Mutations in an antibody Fv modelled against a bacterial biofilm repressor

An alanine at the end of a helix marked the modelled binding site on the bacterial biofilm growth-associated repressor, its small side chain letting the loops of an antibody Fv gather closely around it. All structures and effects described here were computed rather than measured, and real binding may differ.

Target sequence: MIETESAAEMLKAFSHPTRLSILQELLAGPKCVTDLEELLPVRQANLSQHLCVLRNANLVDFAQEGALRCYYLARPRLVGDMLKLLGREEPVIKRSPAQLKADKQRLEKARQRQAGSNSQTQHSPCKSSST

Starting Fv: VH: QVQLQESGPGLVKPSQTLSLSCTVSGGSIDEYGYTWSWIRQYPGKGLEWIGYIVIDVLTRYNPSLKSRITISQHTSENQFSLKLNSVTVADTAVYYCARDRFEGSLYSYLDIWGQGTMVTVSS VL: QSVLTQPPSASGSPGQSVTISCTGTSSDVRRFYGVSWYQHHPGKAPKLIISEVNKRPSGVPDRFSGSKSGNTASLTVSGLQAEDEAEYYCSSVIRGSIGVFGGGTKLTVL

Modelled complex:
């Protein structure tokens, strides 16, 4: 079971196209601020704000390289797994009203059958967990 | 003791698709700190970086080849692959796979190379 | 058009030192933070000789050394031996794209 409030705060740090792009670039290794400025279509001031958000969320950190800050992933496995999940192709499941009504009726019949059965229709709790 | 080994056909006809695989042994292709590259050398000429993939999330391709390249990761086989569409004689080269290491460094370098596989594009 | 320019050839006699240059344009000075050098004997895989301008991987003889001044990186091979006859490539990472190799230098041991 996840801690929903802390998970939501973490997800806020991912929830921006620029920050997702920063995290993707850092998967291929550390980058200094000037590298990120050239890689991303983002104004310098905005880049600094996004890096601050990511750092406050413990997703990135930096080391000093001469006069430049060079950023790296502080939680590379978590970031990598999140980005893999976000890129996963999964069809959107859609059900027609008729399919939903049929499913509901089948579930209601199964419940009525179990509720009306006393002893003799234990005939098959079949399904592993007919309950 | 990570090792890389290229495999694929040595002869491909013009206009067909060149397909190569690189098998990684002694390490994981899904490990942070590395990118996985394809590089080629034309006969009698220098090396050309084709592209790379990292942990099945990010690919980068040489702009001169971008429209014809696909690099894919096959994590369960610990392999990554190169497809190059619509080949011509100009694509005749020795093809290498290589590991680009950035773990423990602000910079990257190709620390492990495969043996290379010669691919000839000819009728 | 290559970002990295190398002389096409170099030579030296056994026991001498040879230096191979790798020059970027002045506008590309930042690209020399992580220059690496590769030795390539025909028919074999290229081999990393120098990383991060001047770092020598384990197993590389200490007669190989690297340096940088301005937008020029240099590989020096001292105490030249017959086995050093090979092609030598410098490489640097182009931001947001693929790394690039210099044109290569064929080193001949006389």
């Amino acid at each position: 079971m996840i801690e929903t409030e802390s998970a939501a705060e973490m997800l806020k740090a991912f929830s921006h196209p620029t920050r997702l792009s920063i995290l993707q670039e850092l998967l291929a290794g550390p980058k200094c601020v000037t590298d990120l400025e050239e890689l991303l279509p983002v104004r310098q001031a905005n880049l600094s704000q996004h890096l601050c958000v990511l750092r406050n969320a413990n997703l990135v950190d930096f080391a000093q390289e001469g006069a430049l800050r060079c950023y790296y992933l502080a939680r590379p496995r978590l970031v990598g797994d999140m980005l893999k999940l976000l890129g996963r192709e999964e069809p959107v499941i859609k059900r027609s009203p008729a399919q939903l009504k049929a499913d509901k009726q089948r579930l209601e019949k199964a419940r009525q059958r179990q509720a009306g059965s006393n002893s003799q229709t234990q005939h098959s709790p079949c399904k592993s967990s007919s309950t | 003791q990570v090792q890389l080994q290229e495999s694929g056909p040595g002869l491909v006809k013009p206009s067909q698709t060149l397909s190569l695989s690189c098998t990684v042994s002694g390490g994981s292709i899904d490990e942070y700190g590395y990118t996985w590259s394809w590089i080629r050398q034309y006969p009698g000429k220098g090396l050309e970086w084709i592209g790379y993939i990292v942990i099945d999330v990010l690919t980068r391709y040489n702009p001169s080849l971008k429209s014809r390249i696909t690099i894919s990761q096959h994590t369960s086989e610990n392999q990554f692959s190169l497809k190059l569409n619509s080949v011509t004689v100009a694509d005749t080269a020795v093809y290498y796979c290589a590991r680009d290491r950035f773990e423990g460094s602000l910079y990257s370098y190709l620390d492990i190379w495969g043996q290379g596989t010669m691919v000839t594009v000819s009728s | 058009q290559s970002v990295l320019t190398q002389p096409p050839s170099a030579s030296g006699s056994p026991g001498q030192s040879v230096t191979i240059s790798c020059t970027g344009t002045s506008s590309d000075v930042r690209r020399f933070y992580g220059v690496s050098w590769y030795q390539h004997h025909p028919g074999k895989a290229p081999k990393l000789i120098i990383s991060e301008v001047n770092k020598r991987p384990s197993g590389v003889p200490d007669r190989f050394s690297g340096s940088k001044s301005g937008n020029t990186a240099s590989l020096t091979v001292s105490g030249l031996q017959a086995e050093d006859e090979a092609e030598y490539y410098c490489s640097s990472v182009i931001r947001g794209s693929i790394g690039v190799f210099g044109g290569g230098t064929k080193l001949t041991v006389l």

Binder residues are marked VH or VL, and unmarked residues belong to the target. Numbering is sequential along each chain. Initially, VH Thr35, Tyr52, Val54 and Phe102 surrounded that alanine, Ala28, while VH Val54, Ile55 and Val57 covered the target's Leu27. Salt bridges joined VH Asp30 to Lys84, VH Arg60 to Glu25 and VL Arg95 to Glu38. Each variant was compared with its template, the best design up to that point.

The mutation VH Y32W replaced a tyrosine that only grazed Pro76. The resulting binder was predicted to be comparable to the template, which was kept. Tryptophan rested more fully against Pro76, but the extra contact apparently added little.

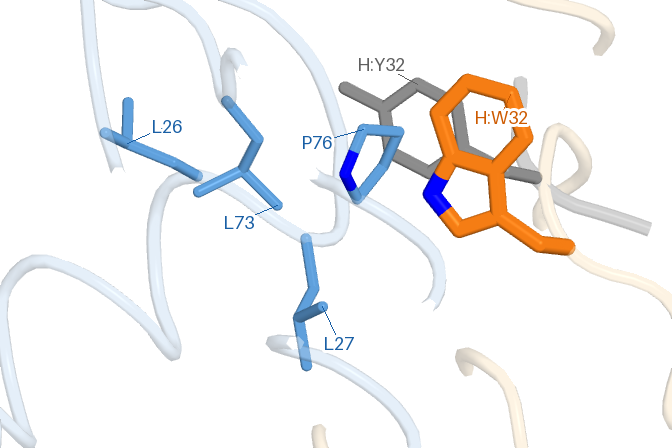
VH Y32W near Leu27, Leu73 and Pro76, with the old side chain gray, the new one orange and target residues blue. Only one of the repeated predictions is pictured each time, with dashes for its possible hydrogen bonds; only those that persist from model to model count as bonds in the text.

VH F102Y and VL R95S altered a ring lying on Ala28 and Gly29 and an arginine that touched Asp35 and paired with Glu38. Following these mutations, modelled binding was essentially unchanged, and neither was retained. The tyrosine added Pro30 and a hydrogen bond to the Leu27 backbone, while the serine kept only Asp35. Gain and loss may have cancelled, or both may have been small.

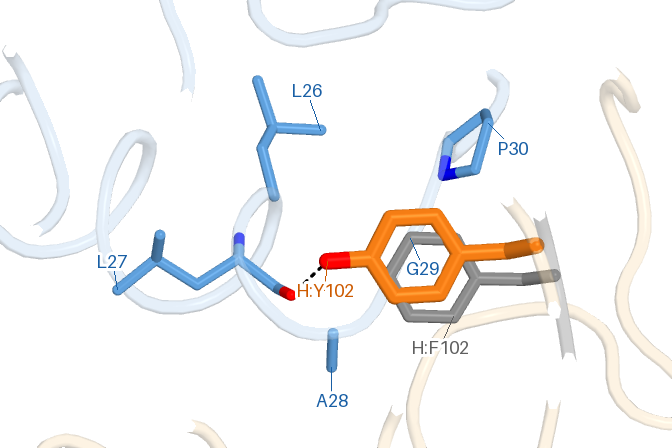
VH F102Y beside the target segment from Leu26 to Pro30.

VH Y107K replaced a tyrosine hydrogen-bonded to Glu65. The change was computed to be affinity-neutral and was set aside. Lysine formed a salt bridge with the same glutamate, suggesting that either polar partner served about equally well.

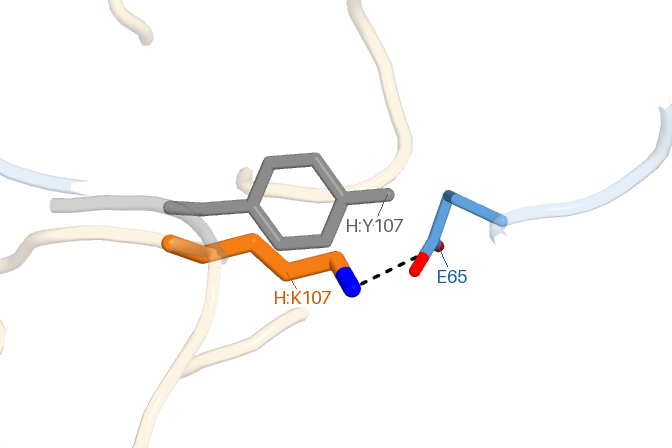
VH Y107K with Glu65.

VH L106F enlarged a leucine touching Pro30 and Cys70, while VL R95Y removed the arginine at Asp35 and Glu38. This binder was expected to match the template, which stayed in place. The phenylalanine also reached Ala63, and the tyrosine lay along Gly29, Pro30 and Lys31. The salt bridge from VL Arg95 again seemed replaceable.

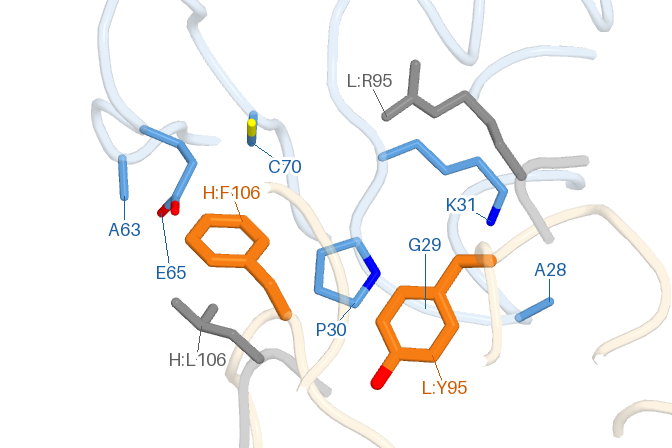
VL R95Y and VH L106F near Pro30, Lys31, Ala63 and Cys70, with the old binder superposed on the new pose.

VH G104R and VL S97D placed charges at positions that had no consistent target contact. The complex showed improved predicted binding and became the template. The arginine made no stable contact, but the aspartate paired with Lys31 and touched Leu39, despite lying near the like-charged Glu25. VL Arg30 and VL Arg31 also gained salt bridges to Glu38 and Asp35, respectively. These charge pairs plausibly explained the gain, although neither mutation was tested alone.

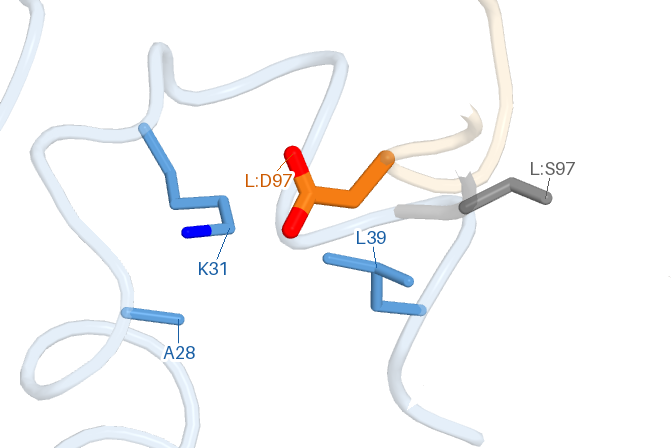
VL S97D near Ala28, Lys31 and Leu39, with the old binder superposed on the new pose.

VH V57N and VH R60I replaced a valine set among Gln24, Leu27, Leu83 and Lys84 and the arginine paired with Glu25. The combination was predicted to reduce affinity severely and was discarded. No reliable pose emerged, so new contacts could not be assigned. A polar amide in a largely nonpolar patch, the missing positive charge, or both could have been responsible.

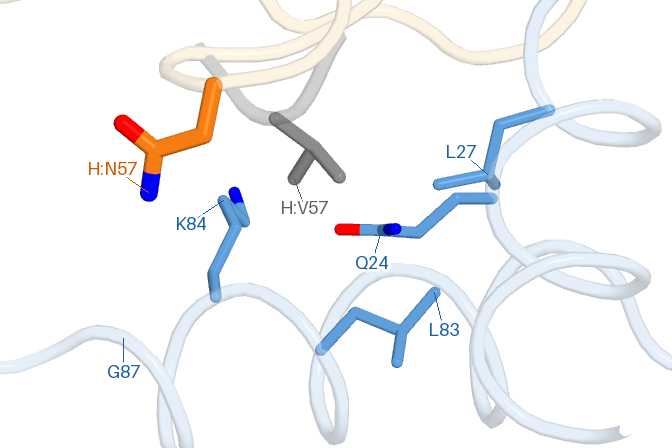
VH V57N, superposed on the earlier pose, near Gln24, Leu27, Leu83 and Lys84.

VH Y107G and VL R95Y removed partners of Glu65 and Glu38, respectively. The binder was modelled as far weaker than the template and was dropped. Glycine lost Glu65, the new tyrosine met Lys31 and Asp35, and VH Thr35 left Ala28. Since VL R95Y had been tolerated in another combination, suspicion fell on the glycine, which may have loosened its loop.

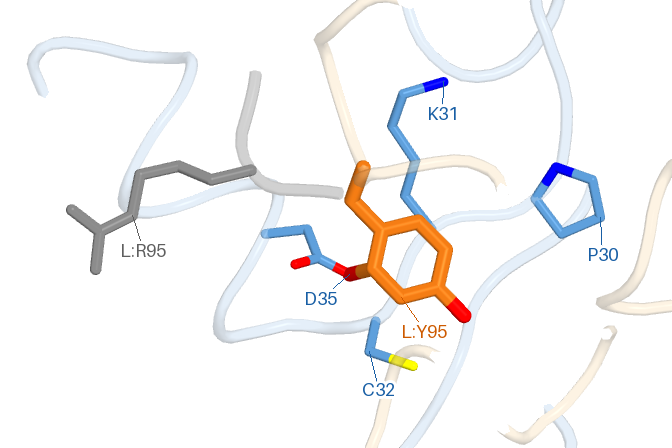
VL R95Y near Lys31, Cys32 and Asp35, with the old binder superposed on the new pose.

VH F102L and VH Y107N exchanged the ring spanning Ala28 to Pro30 and the tyrosine bonded to Glu65. Predicted binding was impaired, and the template stood. Leucine no longer reached Pro30, asparagine found no lasting partner, and VH Thr35 again left Ala28. Both replacements were perhaps too short for their sites.

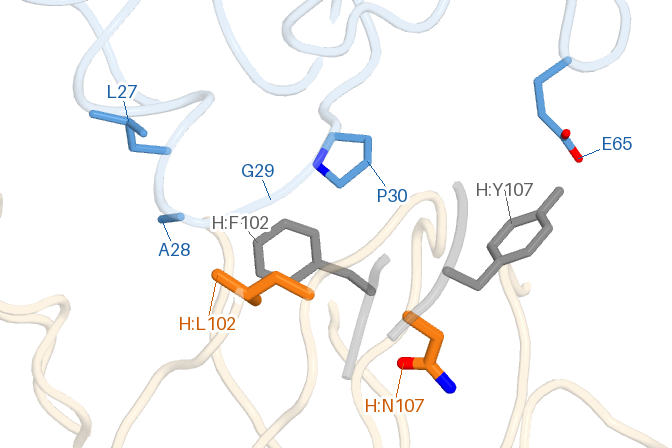
VH F102L and VH Y107N with Ala28, Gly29, Pro30 and Glu65.

VH I55M replaced an isoleucine resting on Leu27 and Gly80. The change was computed to enhance affinity and entered the template. Methionine only brushed Leu27, Gly80 and Lys84, so the contacts did not explain the improvement.

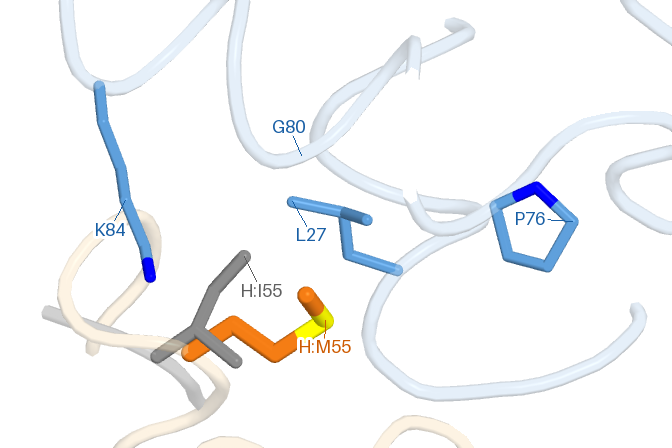
VH I55M among Leu27, Pro76, Gly80 and Lys84.

VH D30H and VL R30L altered an aspartate paired with Lys84 and an arginine that now touched Cys32 and paired with Asp35. This binder was expected to be weaker than the template and was not kept. Histidine merely skimmed Asp81 and Lys84, leucine made no stable contact, and VL Arg31 lost its bridge to Asp35. A new bridge from VH Asp56 to Lys84 apparently did not compensate.

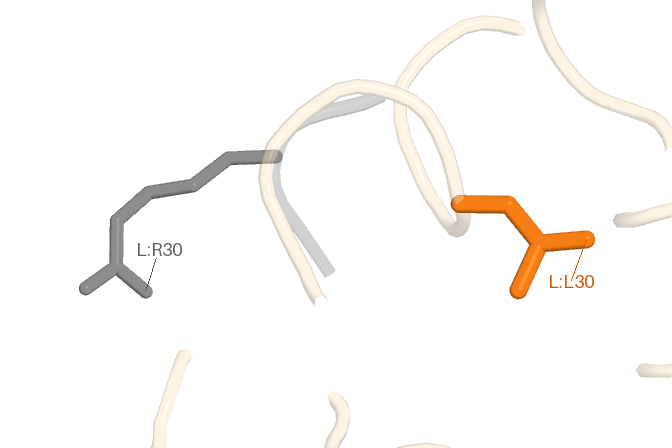
VL R30L, with the old binder superposed on the new pose and no target residue near enough to draw.

VH R60F changed only the arginine paired with Glu25. Modelled binding fell sharply, and the variant was rejected. Phenylalanine did not engage the target, and VH Thr35 and VH Tyr52 both lost Ala28. The salt bridge therefore probably helped to hold the neighbouring packing in place.

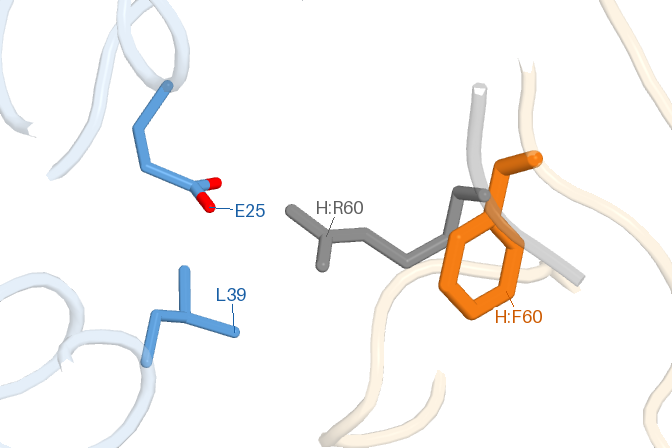
VH R60F with Glu25 and Leu39.

VH Y32I and VH L58K replaced a tyrosine then lying on Leu27 and Pro76 and a leucine against Glu25. The pair was predicted to raise affinity and was carried forward. Isoleucine contacted Pro76 and Arg77, while lysine lay along Gln24 and paired with Glu25. The VH Asp30 backbone gained a hydrogen bond to Arg77, and VH Met55 settled onto Gly80 and Lys84. Lysine likely suited the acidic neighbour better than leucine had, though its share of the gain could not be separated.

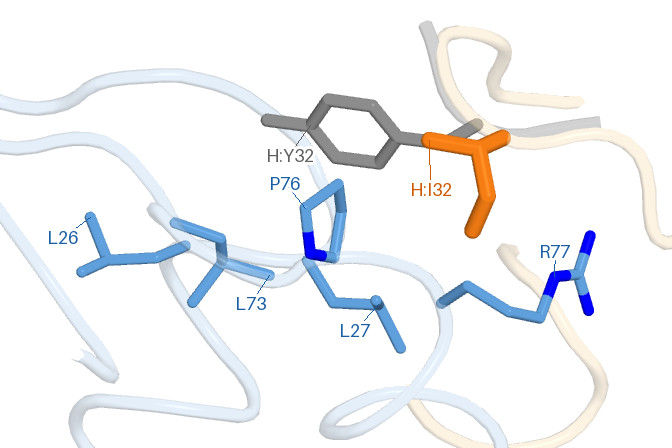
VH Y32I near Leu27, Leu73, Pro76 and Arg77.

VH R60F was next combined with VL R30L, removing one arginine paired with Glu25 and another that by now had no regular contact. The binder was computed to be much weaker than the template and was discarded. Phenylalanine scarcely reached Glu25 and Ala28, leucine remained unengaged, and VL Asp97 lost Lys31. VH Lys58 seemingly could not stand in for VH Arg60.

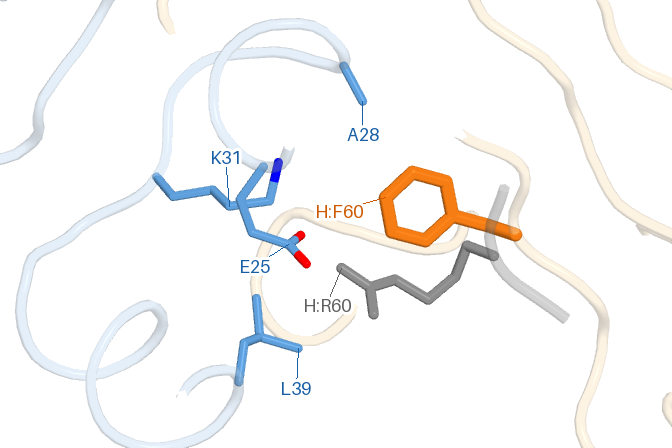
VH R60F near Glu25, Ala28, Lys31 and Leu39.

VH M55I and VL D97P changed the methionine on Leu27, Gly80 and Lys84 and the aspartate at Lys31 and Leu39. The complex showed greatly impaired predicted binding, and the template was retained. Isoleucine lost contact, proline only grazed Leu39, and VH Val57 left Leu83 and Lys84. Loss of the Lys31 bridge, a constrained backbone and reversal of the earlier methionine gain may all have contributed.

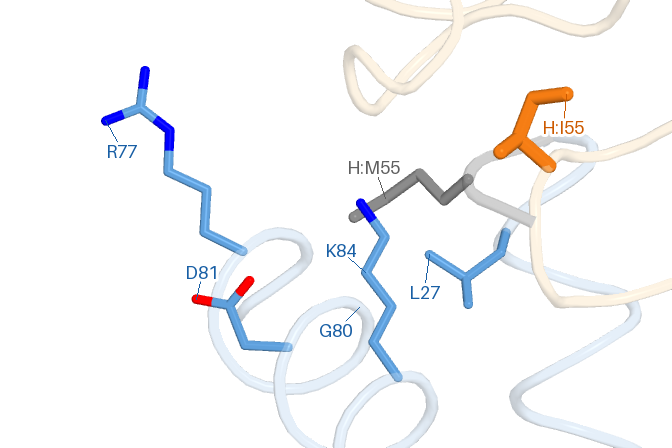
VH M55I near Leu27, Gly80 and Lys84.

The best design overall thus carried VH Y32I, I55M, L58K and G104R together with VL S97D, and was predicted to bind far better than the starting Fv. In its confidently modelled interface, VH Arg104 now lay against Tyr72 and hydrogen-bonded to it.

Final Fv: VH: QVQLQESGPGLVKPSQTLSLSCTVSGGSIDEIGYTWSWIRQYPGKGLEWIGYIVMDVKTRYNPSLKSRITISQHTSENQFSLKLNSVTVADTAVYYCARDRFERSLYSYLDIWGQGTMVTVSS VL: QSVLTQPPSASGSPGQSVTISCTGTSSDVRRFYGVSWYQHHPGKAPKLIISEVNKRPSGVPDRFSGSKSGNTASLTVSGLQAEDEAEYYCSSVIRGDIGVFGGGTKLTVL

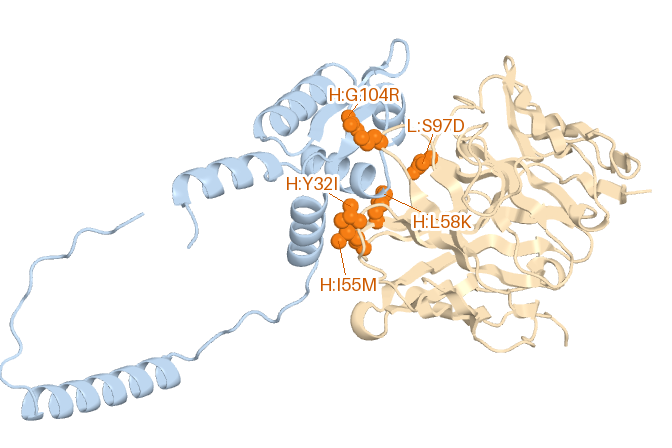
The final complex, with the target pale blue, the binder pale orange and side chains differing from the start as orange spheres.

Taken together, the predictions favored a nonpolar centre bordered by complementary charges. VH Thr35, Tyr52, Val54, Val57 and Phe102 covered the target stretch from Leu27 to Pro30, and methionine was preferred to isoleucine at VH position 55. The clearest requirement was VH Arg60 opposite Glu25. Support for VH Lys58 at Glu25, VL Asp97 at Lys31, VH Asp30 at Lys84, VH Ile32 at Pro76 and VH Arg104 at Tyr72 came only from paired mutations. VL position 95 appeared more permissive, whereas VH position 107 seemed to prefer a long side chain with a polar tip, although it was not among the final contacts. The predictions argued against shortening that residue and, above all, against nonpolar replacement of the charges facing Glu25 and Lys31.